# Side-chain swaps in a minibinder against a MoaD/ThiS family protein

The target was a MoaD/ThiS family protein from Candidatus Hadarchaeia.

Target sequence: MVQMTVRVKVELMPGLRPVRKENPFELELSPETSLRAMLLQVGFKEEEIEHLRVFVNERLAPLNKTLKDGDSIWIGVVMGGGDHP

Starting binder sequence: SLLQELRKGAEELLQKMKDEGVEFDEVYLKGKMLFFIPTSVSLKKALEDDDDSEEQKEIIKILIEDAKILYKFLSKIFKKLGYLKDFKKVMGIN

A model of the two together, with the target as the first chain:
Amino acid sequence: MVQMTVRVKVELMPGLRPVRKENPFELELSPETSLRAMLLQVGFKEEEIEHLRVFVNERLAPLNKTLKDGDSIWIGVVMGGGDHP
Amino acid sequence: SLLQELRKGAEELLQKMKDEGVEFDEVYLKGKMLFFIPTSVSLKKALEDDDDSEEQKEIIKILIEDAKILYKFLSKIFKKLGYLKDFKKVMGIN
Repeated sequence: MVQMTVRVKVELMPGLRPVRKENPFELELSPETSLRAMLLQVGFKEEEIEHLRVFVNERLAPLNKTLKDGDSIWIGVVMGGGDHP
Repeated sequence: SLLQELRKGAEELLQKMKDEGVEFDEVYLKGKMLFFIPTSVSLKKALEDDDDSEEQKEIIKILIEDAKILYKFLSKIFKKLGYLKDFKKVMGIN
């Protein structure tokens, strides 16, 4: 039962449900963990994931991207309408 | 990195506005800037890549659309507060 872990840094943009008390925070993930799997592990619901914009190392990333040790992850959601005072 | 530089510039602008006595919802405005910044940086990087795949074209389309929405929203706020020129300078927009 050999454990190899991938460590990533995660920051949630304002406006997201606070799935963690700390922001930013670090995670230990198993090897071969996808971005989608990571989002579920931190506590996002499947219906929420469809409305996220996720940036890995400053690039918009697809949900099937395999995360690597040292990846920096920024998670946001597109702002909705209603921007009039 | 460019992202960290833009984030620092945004924080400095918001602090300048506070020091000058401007009243605004700092958490809200900072939040919108912190969404606009990675969108803008990712777009710049995607446009500089030599990648004309359909996946890259779709990424660029998404980023352009998001950046337009965020820019329009932020510019309206900063114009109302009297800081539109400062906002454009911090973000590298002419």

Nothing was measured in the laboratory, and every structure and outcome below was a computational prediction.

1. The first mutant combined V41I and Q56D. Binder V41, in helix 2, had rested against target E58, while Q56, in helix 3, had no steady partner. Predicted binding was on par with that of the parent, meaning the best design so far, here the starting sequence. I41 kept the contact and D56 formed a salt bridge with target R59, but among other shifts binder R7 lost its bridge to target E11. Gains and losses may have cancelled, and neither swap was kept.

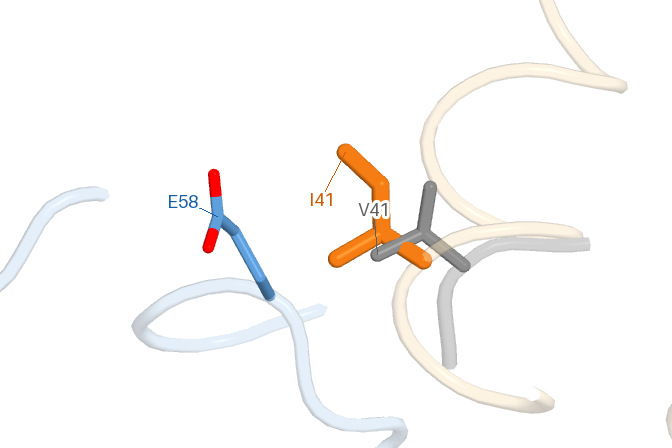
V41I beside target E58, with the old side chain in gray, the new one in orange and the target in blue. Each close-up shows one of several predicted models, with close polar atoms joined by dashes; the text goes by what most predictions agree on, which may be fewer bonds.

2. I59L altered a helix 3 residue that lay against target L60. The swap left the binder's predicted hold as it was and was set aside. Leucine met the same partner, suggesting that either aliphatic shape served.

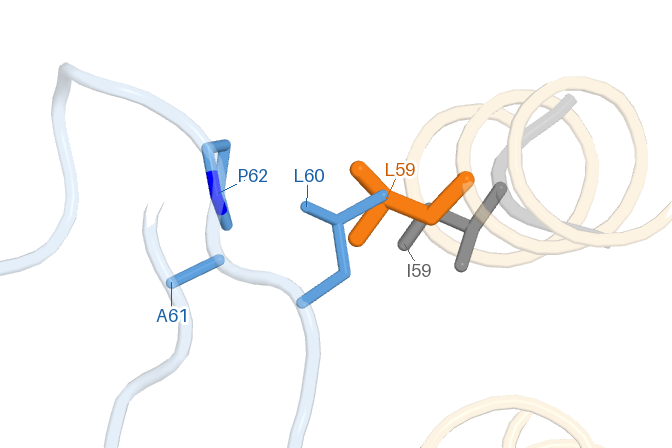
I59L with target L60, A61 and P62.

3. D49I replaced a loop aspartate that formed a salt bridge with target R59. With this swap in place, the binder was predicted to bind more loosely, so the parent stood. Isoleucine only grazed the arginine, and the lost charge pair probably outweighed new contacts from binder F35 and L63 to target W74 and F55, respectively.

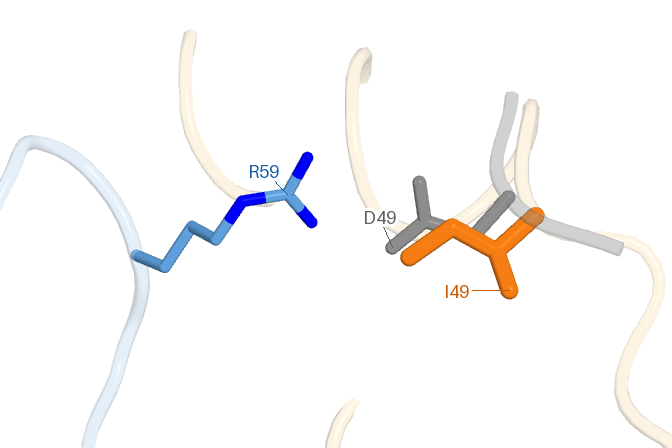
D49I with target R59.

4. S42Y changed a helix 2 serine that sat against target F55 and R59 and hydrogen-bonded to the backbone of target L60. The mutant's computed binding was far weaker than the parent's, and it was discarded. Tyrosine touched target F55 and E58 and bonded to the E58 backbone instead, while binder P38 lost target W74. The ring was probably too large for a site where serine allowed a close approach.

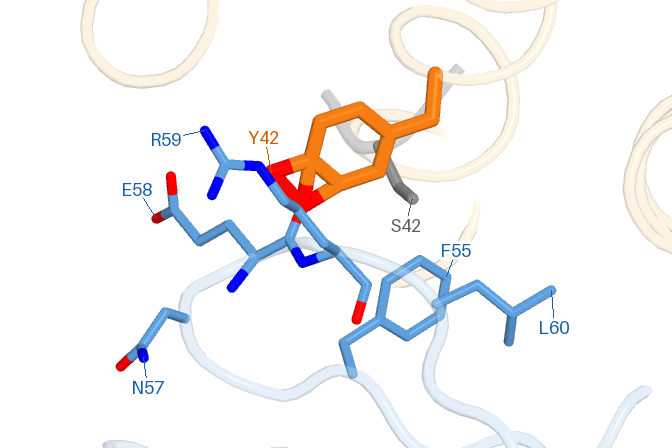
S42Y among target F55, N57, E58, R59 and L60.

5. F35A was paired with D66Q. Binder F35, in helix 2, had contacted target R53, F55, G76, V77 and V78, and D66, in helix 3, had formed a salt bridge with target R53. The swaps left the modelled hold looser and were dropped. A35 touched only target M13, while Q66 turned to target M79 and hydrogen-bonded to its backbone. Losing the ring, the charge pair or both could have been responsible.

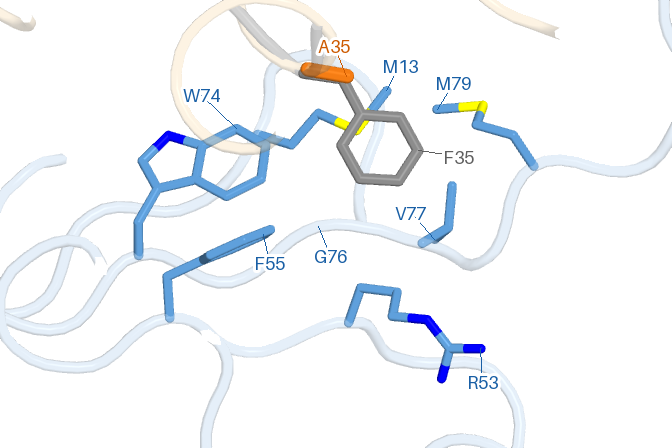
F35A with target M13, R53, F55, W74, G76, V77 and M79.

6. K45H replaced a helix 2 lysine that lay along target E58 and R59 and formed a salt bridge with the former. Carrying histidine, the binder was expected to bind as before, and the parent was retained. H45 touched both residues and hydrogen-bonded to target E58, so a polar bond apparently sufficed in place of the charge pair.

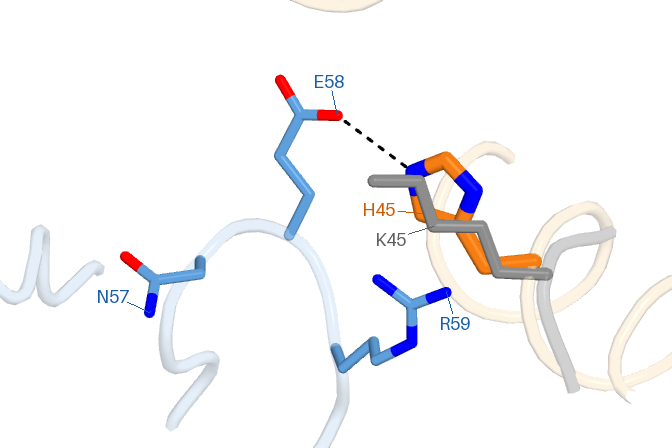
K45H with target N57, E58 and R59.

7. G31I added a side chain in helix 2 where glycine had just brushed target P14. This mutant's predicted binding matched the parent's, and it was not pursued. Isoleucine only skimmed target M13 and P14, suggesting room for bulk but little to grip. New contacts from binder F35 to target M79 and binder E55 to target P62 brought no evident benefit.

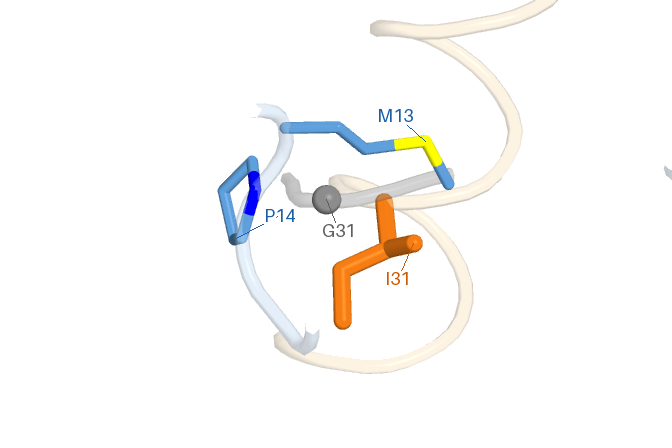
G31I near target M13 and P14.

8. A10M in helix 1 came with F73E in helix 3, and neither original residue had steadily touched the target. Together they left the predicted hold tighter, and the mutant became the parent. The new residues also lacked steady partners, although binder F35 gained target W74 and binder L63 gained target F55. An indirect effect on the seating of the helices was possible, but the contacts did not establish a cause, and neither swap could be credited alone.

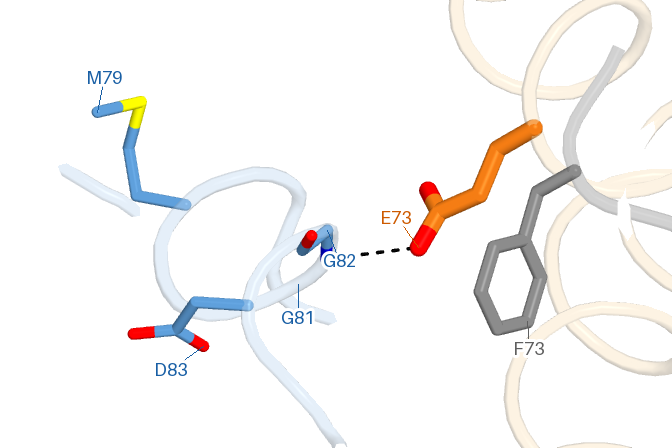
F73E with target M79, G81, G82 and D83.

9. K32L changed a helix 2 lysine that had touched target M79 in the starting design but had no steady contact in the parent. Once leucine was introduced, the binder was predicted to bind far more loosely, and the swap was rejected. No reliable bound arrangement emerged, so contacts could not explain the loss.

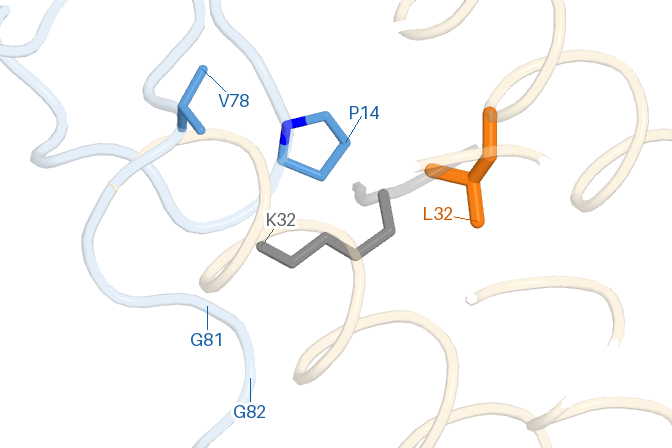
K32L laid onto the earlier design's pose, with target P14, V78, G81 and G82.

10. L34F enlarged a helix 2 residue that rested on target P14. Computed binding was stronger than the parent's, and the swap was carried forward. Phenylalanine stayed on the proline, which binder K30 now also reached. Aromatic faces stack well against proline rings, a plausible source of the gain.

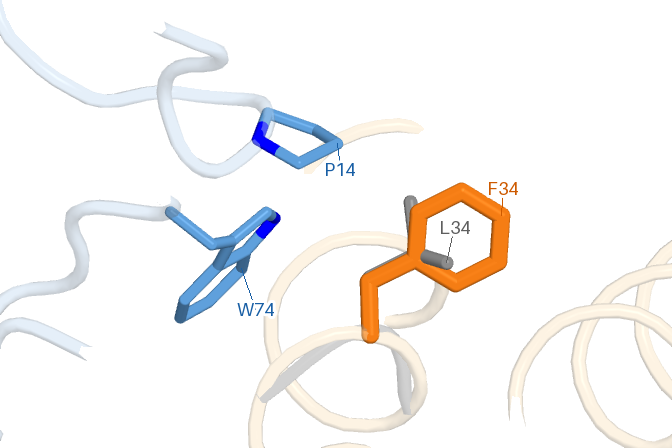
L34F with target P14 and W74.

11. R7V removed the helix 1 arginine that formed a salt bridge with target E11. It left the predicted hold far looser and was not kept. Valine scarcely reached target W74, and although some contacts appeared elsewhere, binder K30, F35 and L63 lost target P14, W74 and F55, respectively. The long, charged side chain probably anchored helix 1 and helped seat the rest.

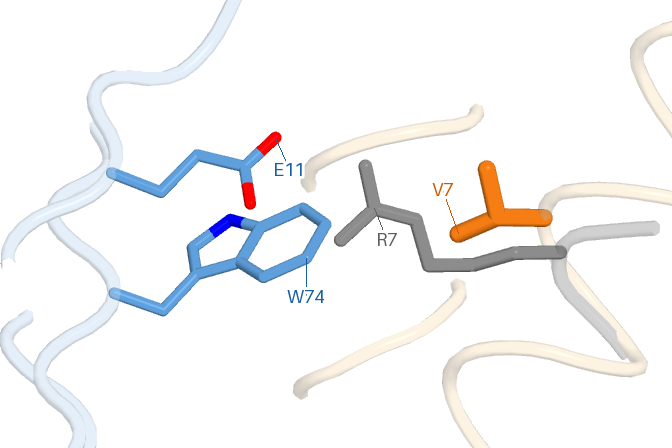
R7V with target E11 and W74.

12. D49Q and D66Q neutralized the binder aspartates that paired with target R59 and R53, respectively. With both swaps, the binder was modelled as binding far more loosely, and the parent remained. Q49 still hydrogen-bonded to its arginine, whereas Q66 made only glancing contact with its own. Neutral amides seemed poor substitutes for acids here, though the two effects could not be separated.

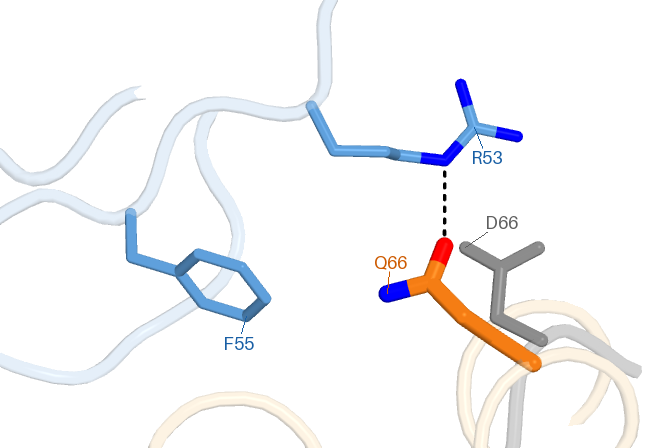
D66Q with target R53 and F55.

13. F34V shrank the recently acquired phenylalanine that lay on target P14. The mutant's predicted binding was far weaker than the parent's, so F34 stayed. Valine touched target P14 and also W74, but binder K30 lost the proline. As leucine had also fared worse than phenylalanine, a broad ring probably mattered, and valine's poor fit to helices may have added to the cost.

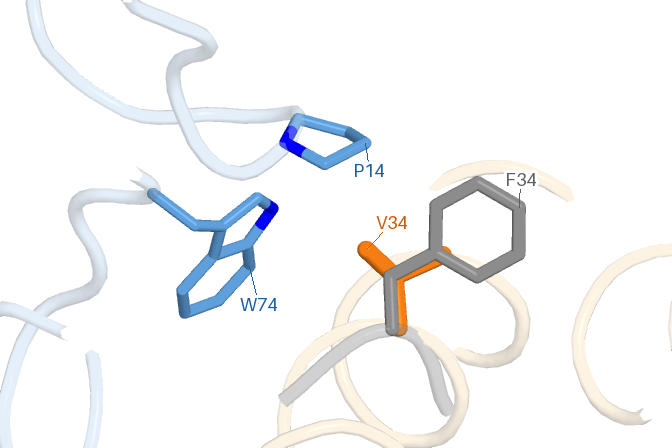
F34V with target P14 and W74.

14. L63F altered a helix 3 leucine nestled against target F55 and L60. The swap left the computed hold far looser and was abandoned. The binder could not be placed on the target with confidence, so crowding by the larger, rigid ring remained a conjecture.

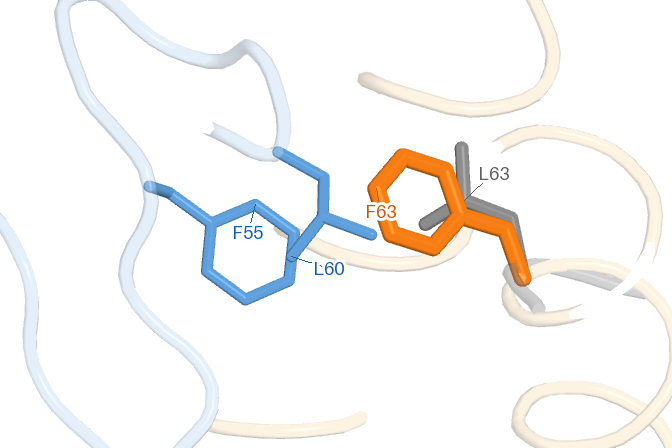
L63F superimposed on the earlier design's pose, with target F55 and L60.

15. P38Y replaced a helix 2 proline that contacted target F55 and W74. With tyrosine there, the binder was predicted to bind more tightly, and this mutant became the parent. Y38 kept both partners, and binder V27, F34 and K45 gained contact with target P14, W74 and E58, respectively, while binder L63 lost target F55. Tyrosine probably suited the aromatic patch, and removing proline may also have relaxed the helix.

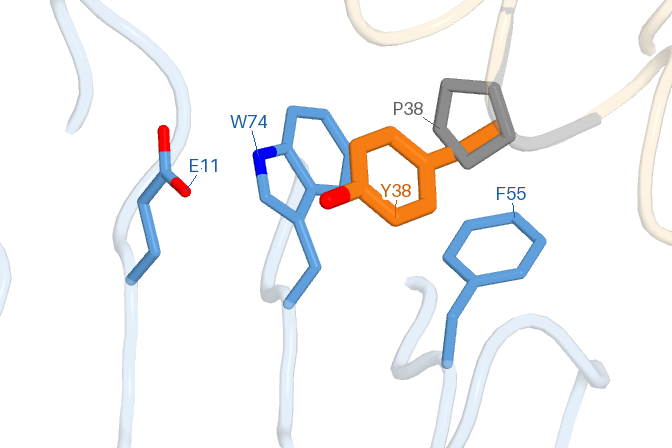
P38Y with target E11, F55 and W74.

16. E55W and E73L both fell in helix 3, where E55 had lightly touched target P62 and N64 and E73 had no steady partner. Expected binding was level with the parent's, and neither swap was retained. W55 settled on target P62, L73 remained unengaged, and binder S42 lost its contact with target R59. Added hydrophobic surface at these peripheral sites seemed to offer little.

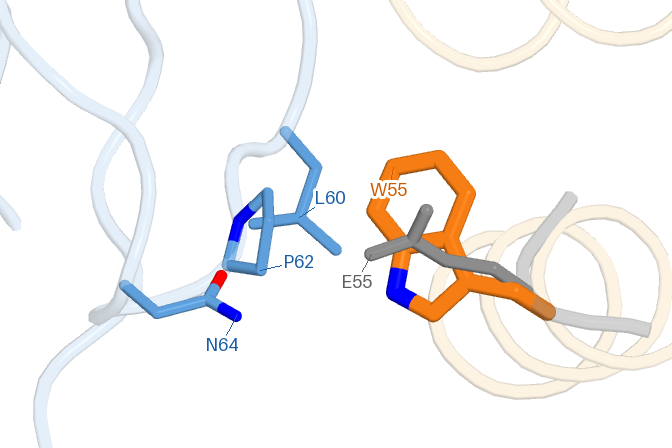
E55W with target L60, P62 and N64.

17. E73H changed the same unengaged binder glutamate on its own. It left the predicted hold unchanged, and E73 stayed. Histidine just brushed target P85, suggesting that negative charge was not required at this position.

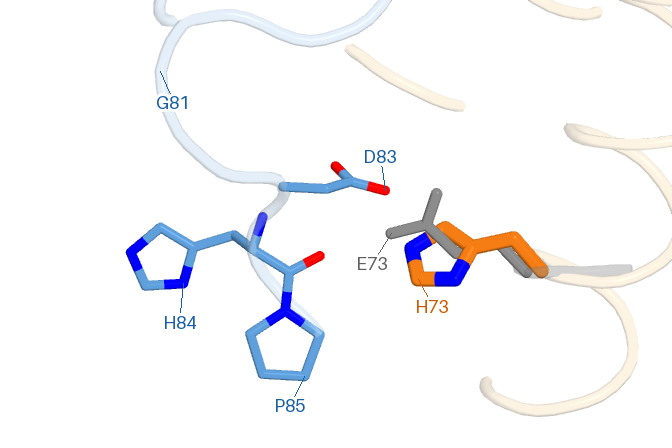
E73H with target G81, D83, H84 and P85.

18. K30H replaced a helix 2 lysine that leaned on target P14. After the swap, the binder was computed to bind as before, and the parent was kept. Histidine maintained the contact while binder F34 lost its own with the proline, so one ring may have compensated for the other.

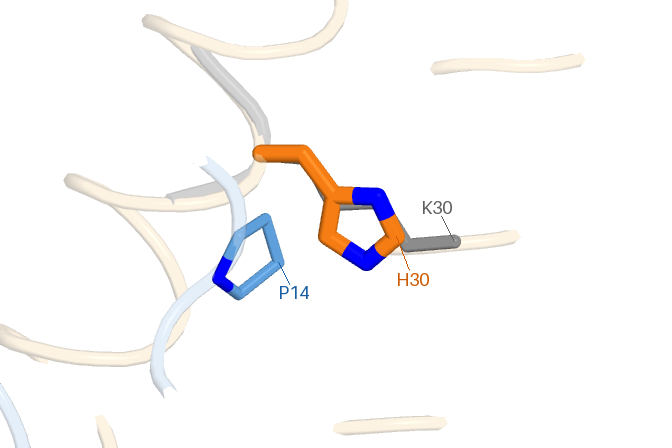
K30H with target P14.

19. E12I altered a helix 1 glutamate with no lasting target contact. The mutant's predicted binding was comparable to the parent's, and it was not adopted. Isoleucine found no partner either, presumably because the position lay away from the interface.

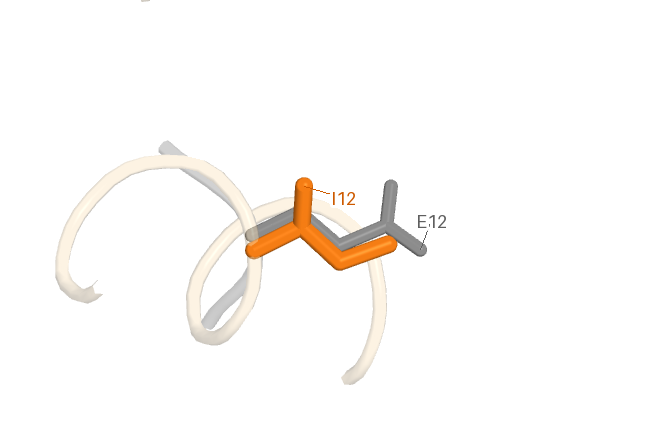
E12I, with no target residue near enough to be drawn.

The best design overall was the mutant from trial 15, which carried A10M, L34F, P38Y and F73E. Its interface was modelled with confidence, and its predicted binding was far stronger than that of the starting design.

Final binder sequence: SLLQELRKGMEELLQKMKDEGVEFDEVYLKGKMFFFIYTSVSLKKALEDDDDSEEQKEIIKILIEDAKILYKELSKIFKKLGYLKDFKKVMGIN

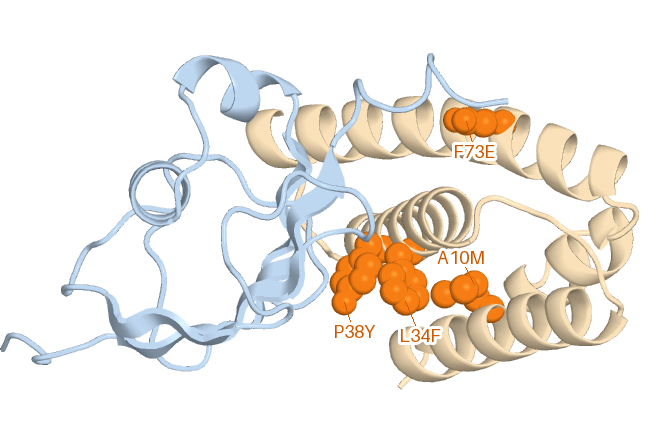
The final complex, with the target in pale blue, the binder in pale orange and side chains that differ from the start as orange spheres.

The predictions favored an aromatic face on binder helix 2, with F34 against target P14 and W74, and Y38 against target F55 and W74. Binder F35 spanned the adjoining surface, including target M13, F55, V77 and V78, although it was only ever replaced alongside another residue. Beside these rings, the favored design kept a small S42 bonded to the backbone of target L60, a polar residue at 45 facing target E58, and aliphatic side chains at 59, 62 and 63 over target L60.

Around this core, the predictions favored complementary charges: binder R7 with target E11, binder D49 with target R59 and, less certainly because it was never changed alone, binder D66 with target R53. They disfavored removing those charges, placing large rings at binder positions 42 or 63, shrinking F34 to valine and, for reasons the contacts did not reveal, replacing K32 with leucine. The swaps tried at binder positions 12, 30, 31, 41, 55 and 56 were tolerated but brought no predicted gain.